Client: My target is the Schizosaccharomyces EKC/KEOPS complex subunit SPAC4H3.13: MSEMIVLPHKVTVKVPLASRVDAERCLQVLAPDRELKEELVQRNLFVDDNYLVVNYSCSSARMTRVTVNSLFENLYLIIDTMHELSSL

My starting minibinder is: DEEGYGFFELAQLAAAYKNNKNLPPEEREKLKKEVARAVLKYVLKLARNGKLDAYSVKLIIRLYAAIFDYDYEELKELYEEIEEEEEEQ

Consultant: All the structures and binding effects we discuss are computed predictions rather than laboratory measurements.

Client: In the binder's third helix, Y55 hydrogen-bonds to target D33 and rests against D33 and N74, while K58 grazes D33. What is your verdict on Y55->F with K58->V: help, hindrance or neither?

Consultant: A large predicted hindrance. The mutant has no dependable docking position. Phenylalanine lacks the hydrogen-bonding hydroxyl, and valine removes a positive charge near acidic D33. Either could matter.

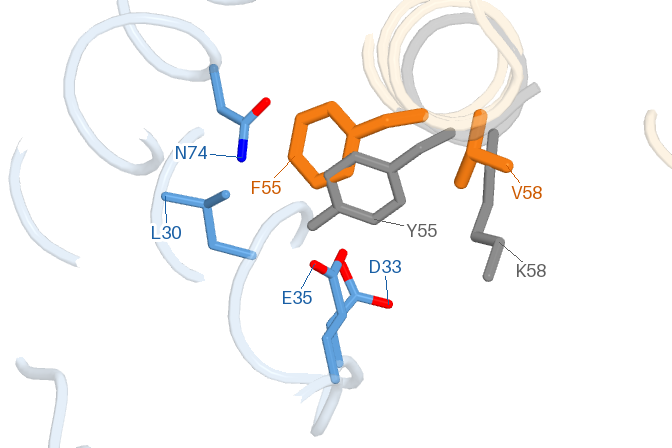
Y55->F and K58->V near target D33 and N74, with old side chains gray, new ones orange and target residues blue. Here and below, any dashes link polar atoms that lie close in one sampled model; the description keeps to bonds found in a majority of the models.

Client: Binder F68, in the same helix, lies against target L85 and L88. Say whether F68->Y hurts or helps.

Consultant: It hurts predicted binding, and the complex becomes uncertain. The added hydroxyl may be unwelcome beside leucines, whose side chains offer it no hydrogen bond.

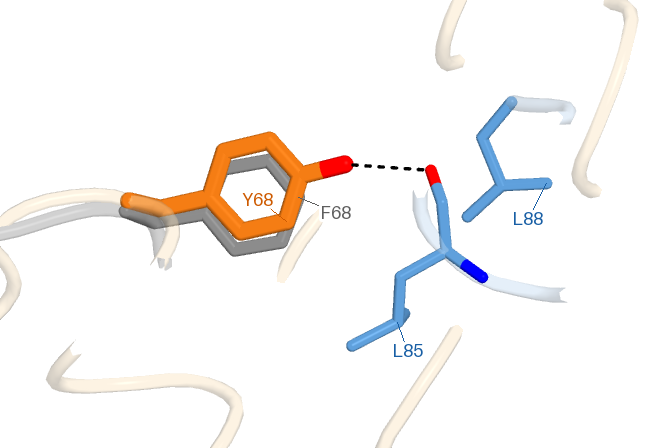
F68->Y beside target L85 and L88.

Client: Binder R62, also in helix three, forms a salt bridge with target D33, hydrogen-bonds to the V29 backbone and touches V29 and P32. Any benefit from R62->H?

Consultant: None. It's a severe predicted liability, with no reliable placement on the target. Histidine is shorter and mostly uncharged, so it probably cannot serve both the acid and the backbone as arginine does.

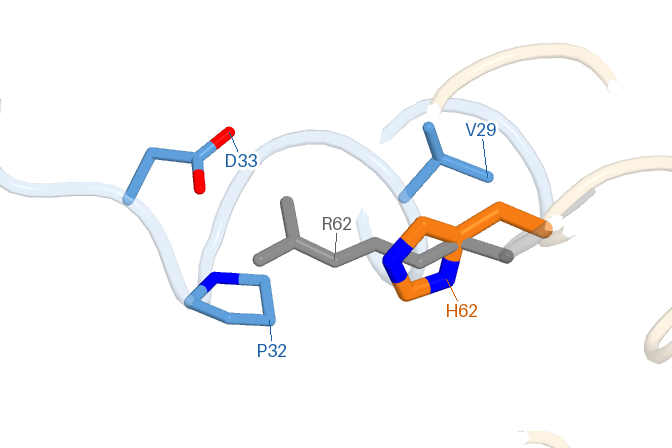
R62->H near target V29, P32 and D33.

Client: L10, in the binder's first helix, only brushes target L88. Does L10->W enhance binding?

Consultant: No, it reduces predicted binding. The mutant's docking is uncertain, so contacts cannot explain why. Tryptophan's double ring may simply be too bulky here.

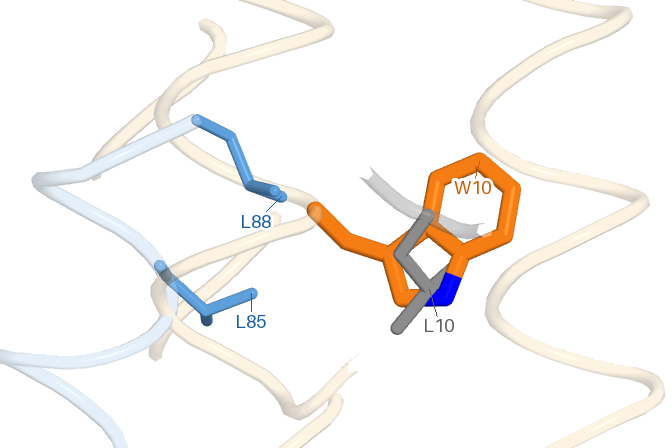
L10->W near target L85 and L88.

Client: Binder K18, in helix one, touches target L88 and hydrogen-bonds to its backbone, and F68 meets L85 and L88. Say we engineer in K18->L and F68->L. Gain, loss or no real change?

Consultant: A large predicted loss, leaving no trustworthy arrangement. Leucine cannot supply lysine's hydrogen bond, and it offers less surface than phenylalanine. This mutant cannot separate those costs.

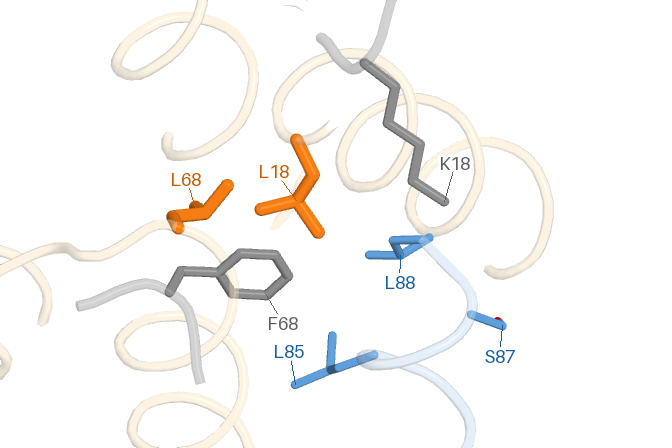
K18->L and F68->L near target L85, S87 and L88.

Client: Binder L59, in helix three, nestles among target V29, N74, L77 and I78, while K18 holds the L88 backbone. Would ordering K18->H with L59->F give me a better binder?

Consultant: No, a much worse one by prediction, with its placement unresolved. A rigid ring may crowd the space L59 fills, or histidine may fall short of L88.

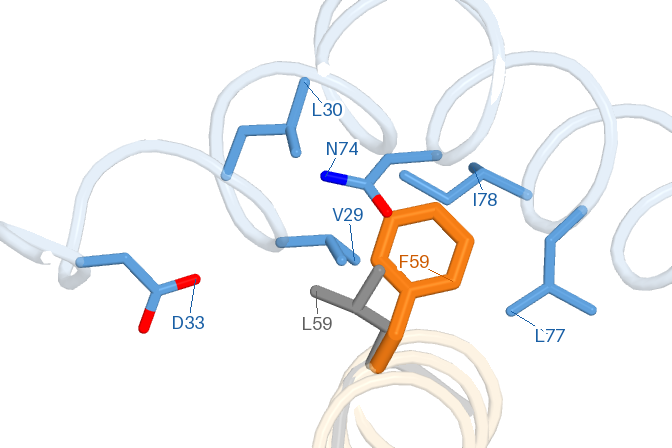
L59->F among target V29, N74, L77 and I78.

Client: R62 engages target V29, P32 and D33, and binder I67, further along that helix, touches R25, M82 and L85. What is your verdict on R62->G with I67->D?

Consultant: A major predicted hindrance. No convincing complex emerges. Glycine gives up arginine's side-chain bonds and tends to loosen helices, while aspartate brings charge toward nonpolar M82 and L85. Both are plausible causes.

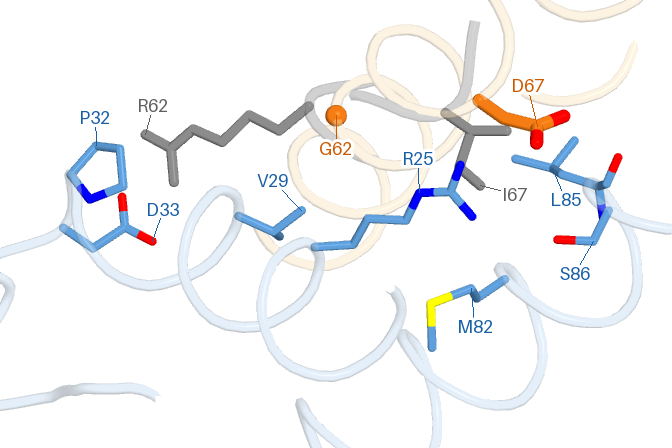
R62->G and I67->D near target R25, V29, D33, M82 and L85.

Client: Back to L59, among target V29, N74, L77 and I78. Does L59->Y alone hurt or help?

Consultant: It hurts badly in the prediction, and the docking is again unreliable. Together with the mutant carrying phenylalanine here, this suggests the space suits a compact aliphatic side chain better than a ring.

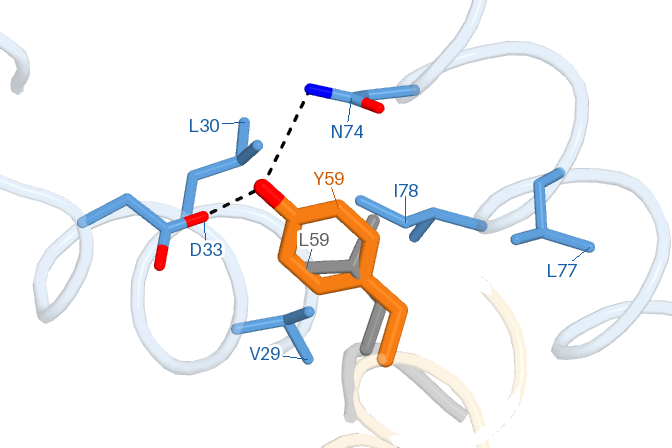
L59->Y among target V29, N74, L77 and I78.

Client: Binder Y55 hydrogen-bonds to target D33 and leans on D33 and N74. Any benefit from Y55->H?

Consultant: Yes, a predicted benefit, and this mutant becomes the template. H55 keeps the hydrogen bond to D33 but no longer leans on N74. A smaller ring that still donates a hydrogen bond may fit this polar spot more comfortably. Phenylalanine, in the earlier pair, could not make that bond.

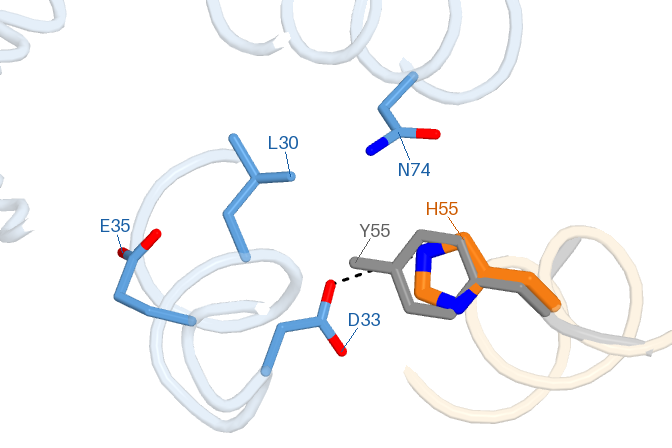
Y55->H near target D33 and N74.

Client: In this template, binder L10 skims target L88, and A66, in helix three, makes only slight contact with Q28. Does L10->F with A66->L enhance binding?

Consultant: Yes, it greatly enhances predicted binding, so both edits join H55 in the template. F10 settles against target L85 and L88, and L66 against R25 and Q28. Elsewhere, binder Y42 gains a hydrogen bond to E84 and binder L52 meets L77, while A14 and K18 ease away from L88, and I67 from M82. Both larger side chains probably fill unused space, with phenylalanine fitting where tryptophan may not, but neither can be credited alone.

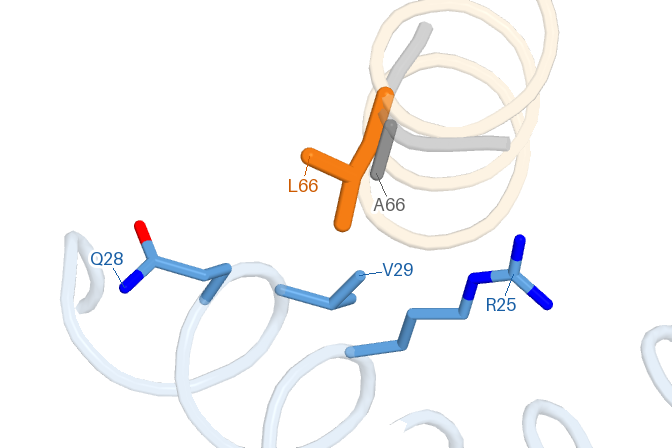
A66->L beside target R25, Q28 and V29.

Client: Binder A14, in helix one, now has no lasting target contact, and K18 only grazes L88. Say we introduce A14->K and K18->A. Gain, loss or no real change?

Consultant: A large predicted loss. K14 reaches L88, A18 makes no stable contact, and the binder shifts. I67 picks up target L85, but binder F7 and F10 lose it, and the Y42 bond to E84 goes. The new contacts seem a poor trade for those.

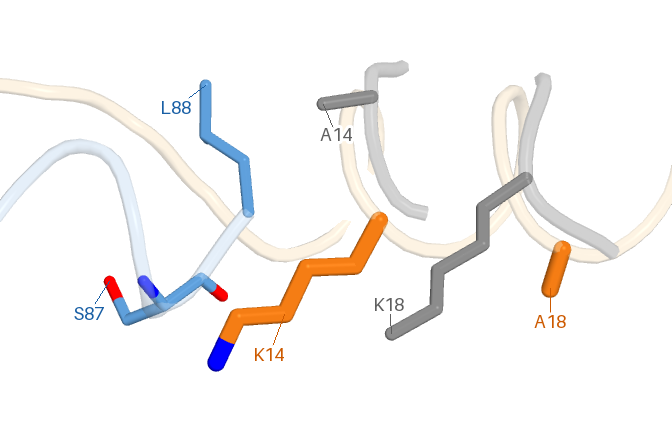
A14->K and K18->A near target S87 and L88.

Client: Nearby, binder A11 just brushes target L88, while A14 stays clear. Would ordering A11->M with A14->K give me a better binder?

Consultant: No, a far worse one is expected. M11 finds no consistent partner. K14 touches L88 and hydrogen-bonds to the backbone of target L85 and S87, and I67 gains L85. However, F7 loses L85, Y42 loses E84 and L52 loses L77. Added bulk on helix one may disturb the wider fit, though neither edit is isolated.

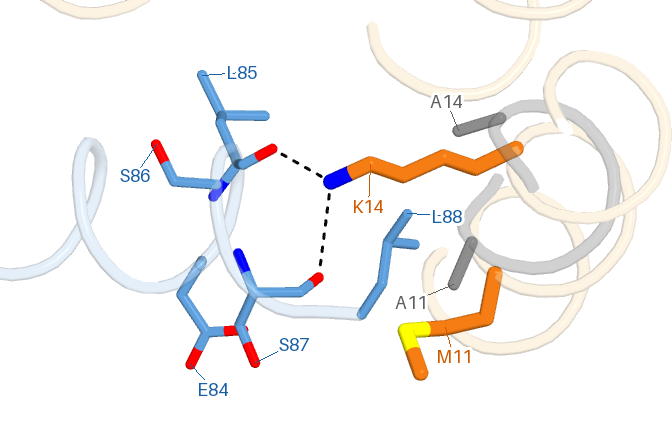
A11->M and A14->K near target L85, S87 and L88.

Client: Binder I67 now rests against target R25, and binder L75, in helix four, has no regular target contact. Your verdict on I67->V with L75->I?

Consultant: A strong predicted hindrance. V67 keeps R25 and adds L85, while I75 stays off the target. F7 and F10 lose L85, and Y42 loses its bond to E84. Such mild edits might act by changing how the binder's helices sit together, but that is a guess.

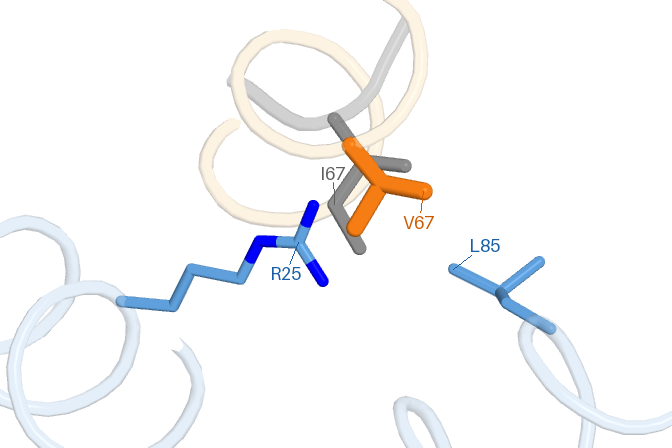
I67->V between target R25 and L85.

Client: Binder F7, in helix one, lies against target E84 and L85, and H55 touches and hydrogen-bonds to D33. Say whether F7->Y with H55->K hurts or helps.

Consultant: It hurts predicted binding greatly, and no credible docking remains. Tyrosine brings a hydroxyl toward a partly nonpolar contact. Lysine complements D33 in charge but may lack the ring's fit. Either could be responsible.

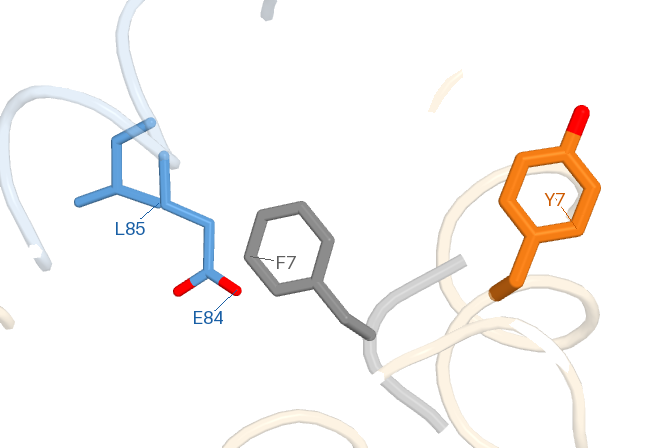
F7->Y beside target E84 and L85.

Client: Take I67 again, resting against target R25. Any benefit from I67->V alone?

Consultant: No real benefit or harm is predicted, so the template stays. V67 touches R25 and L85, while F7 loses L85 and binder L63 loses I78. Since valine is tolerated, the earlier pair's loss probably comes from L75->I or from the combination.

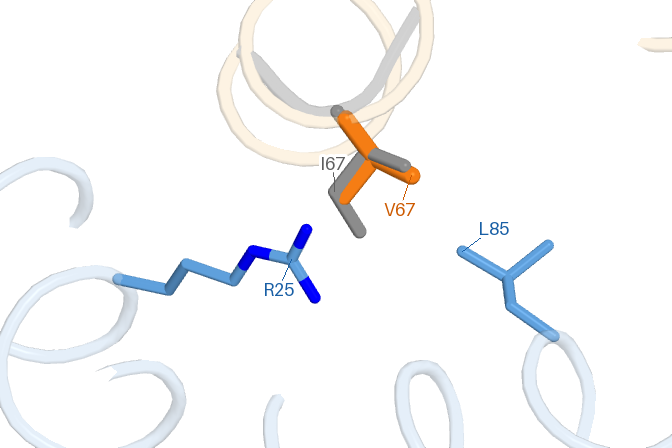
I67->V with target R25 and L85.

Client: Binder K18 has only a glancing contact with target L88. Does K18->A alone enhance binding?

Consultant: No, it sharply reduces predicted binding and leaves the complex uncertain. So light a contact doesn't explain that, although lysine's charge or a role within the binder might. This edit could also account for the loss when it accompanied A14->K.

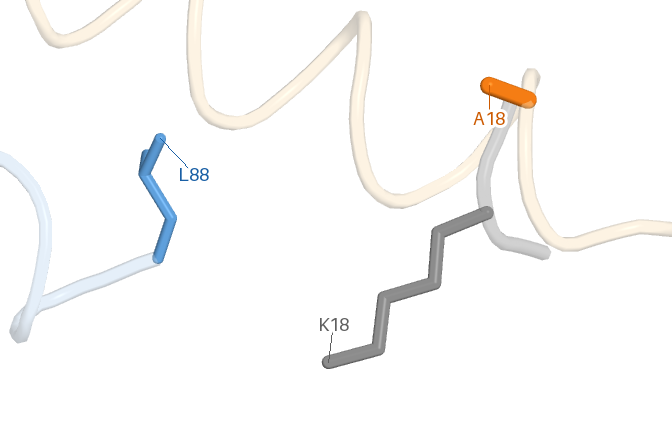
K18->A near target L88.

Client: Which design comes out best overall?

Consultant: The template carrying Y55->H, L10->F and A66->L. It has a confidently modelled interface and far better predicted binding than the start: DEEGYGFFEFAQLAAAYKNNKNLPPEEREKLKKEVARAVLKYVLKLARNGKLDAHSVKLIIRLYALIFDYDYEELKELYEEIEEEEEEQ

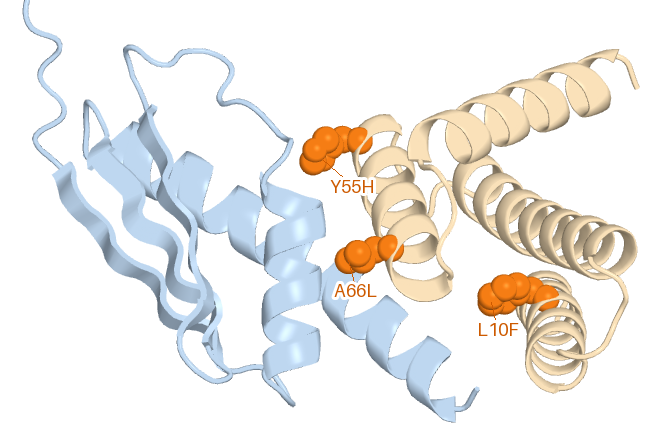
The final complex, with the target pale blue, the binder pale orange and side chains that differ from the start as orange spheres.

Client: What does this target want from a binder?

Consultant: The predictions favor nonpolar side chains from helix three against the target's helices. Binder L59, I60 and L63 together cover target V29, L77, I78, T81 and M82, and position 59 prefers leucine to the rings tried. Aromatic F7, F10, Y64 and F68 gather around target L85. Leucine at 66, introduced together with F10, reaches R25 and Q28, while 67 accepts isoleucine or valine.

They also favor well-placed polar partners: histidine at 55 and arginine at 62 for target D33, with binder Y42 bonding to E84. Keep K18 despite its faint contact, and be cautious about changing L75.

Avoid tryptophan at 10, tyrosine at 59 or 68, and a shorter side chain at 62. Both mutants with lysine at 14 also fare poorly despite reaching L88, so judge any new contact by what the rest of the predicted interface gives up.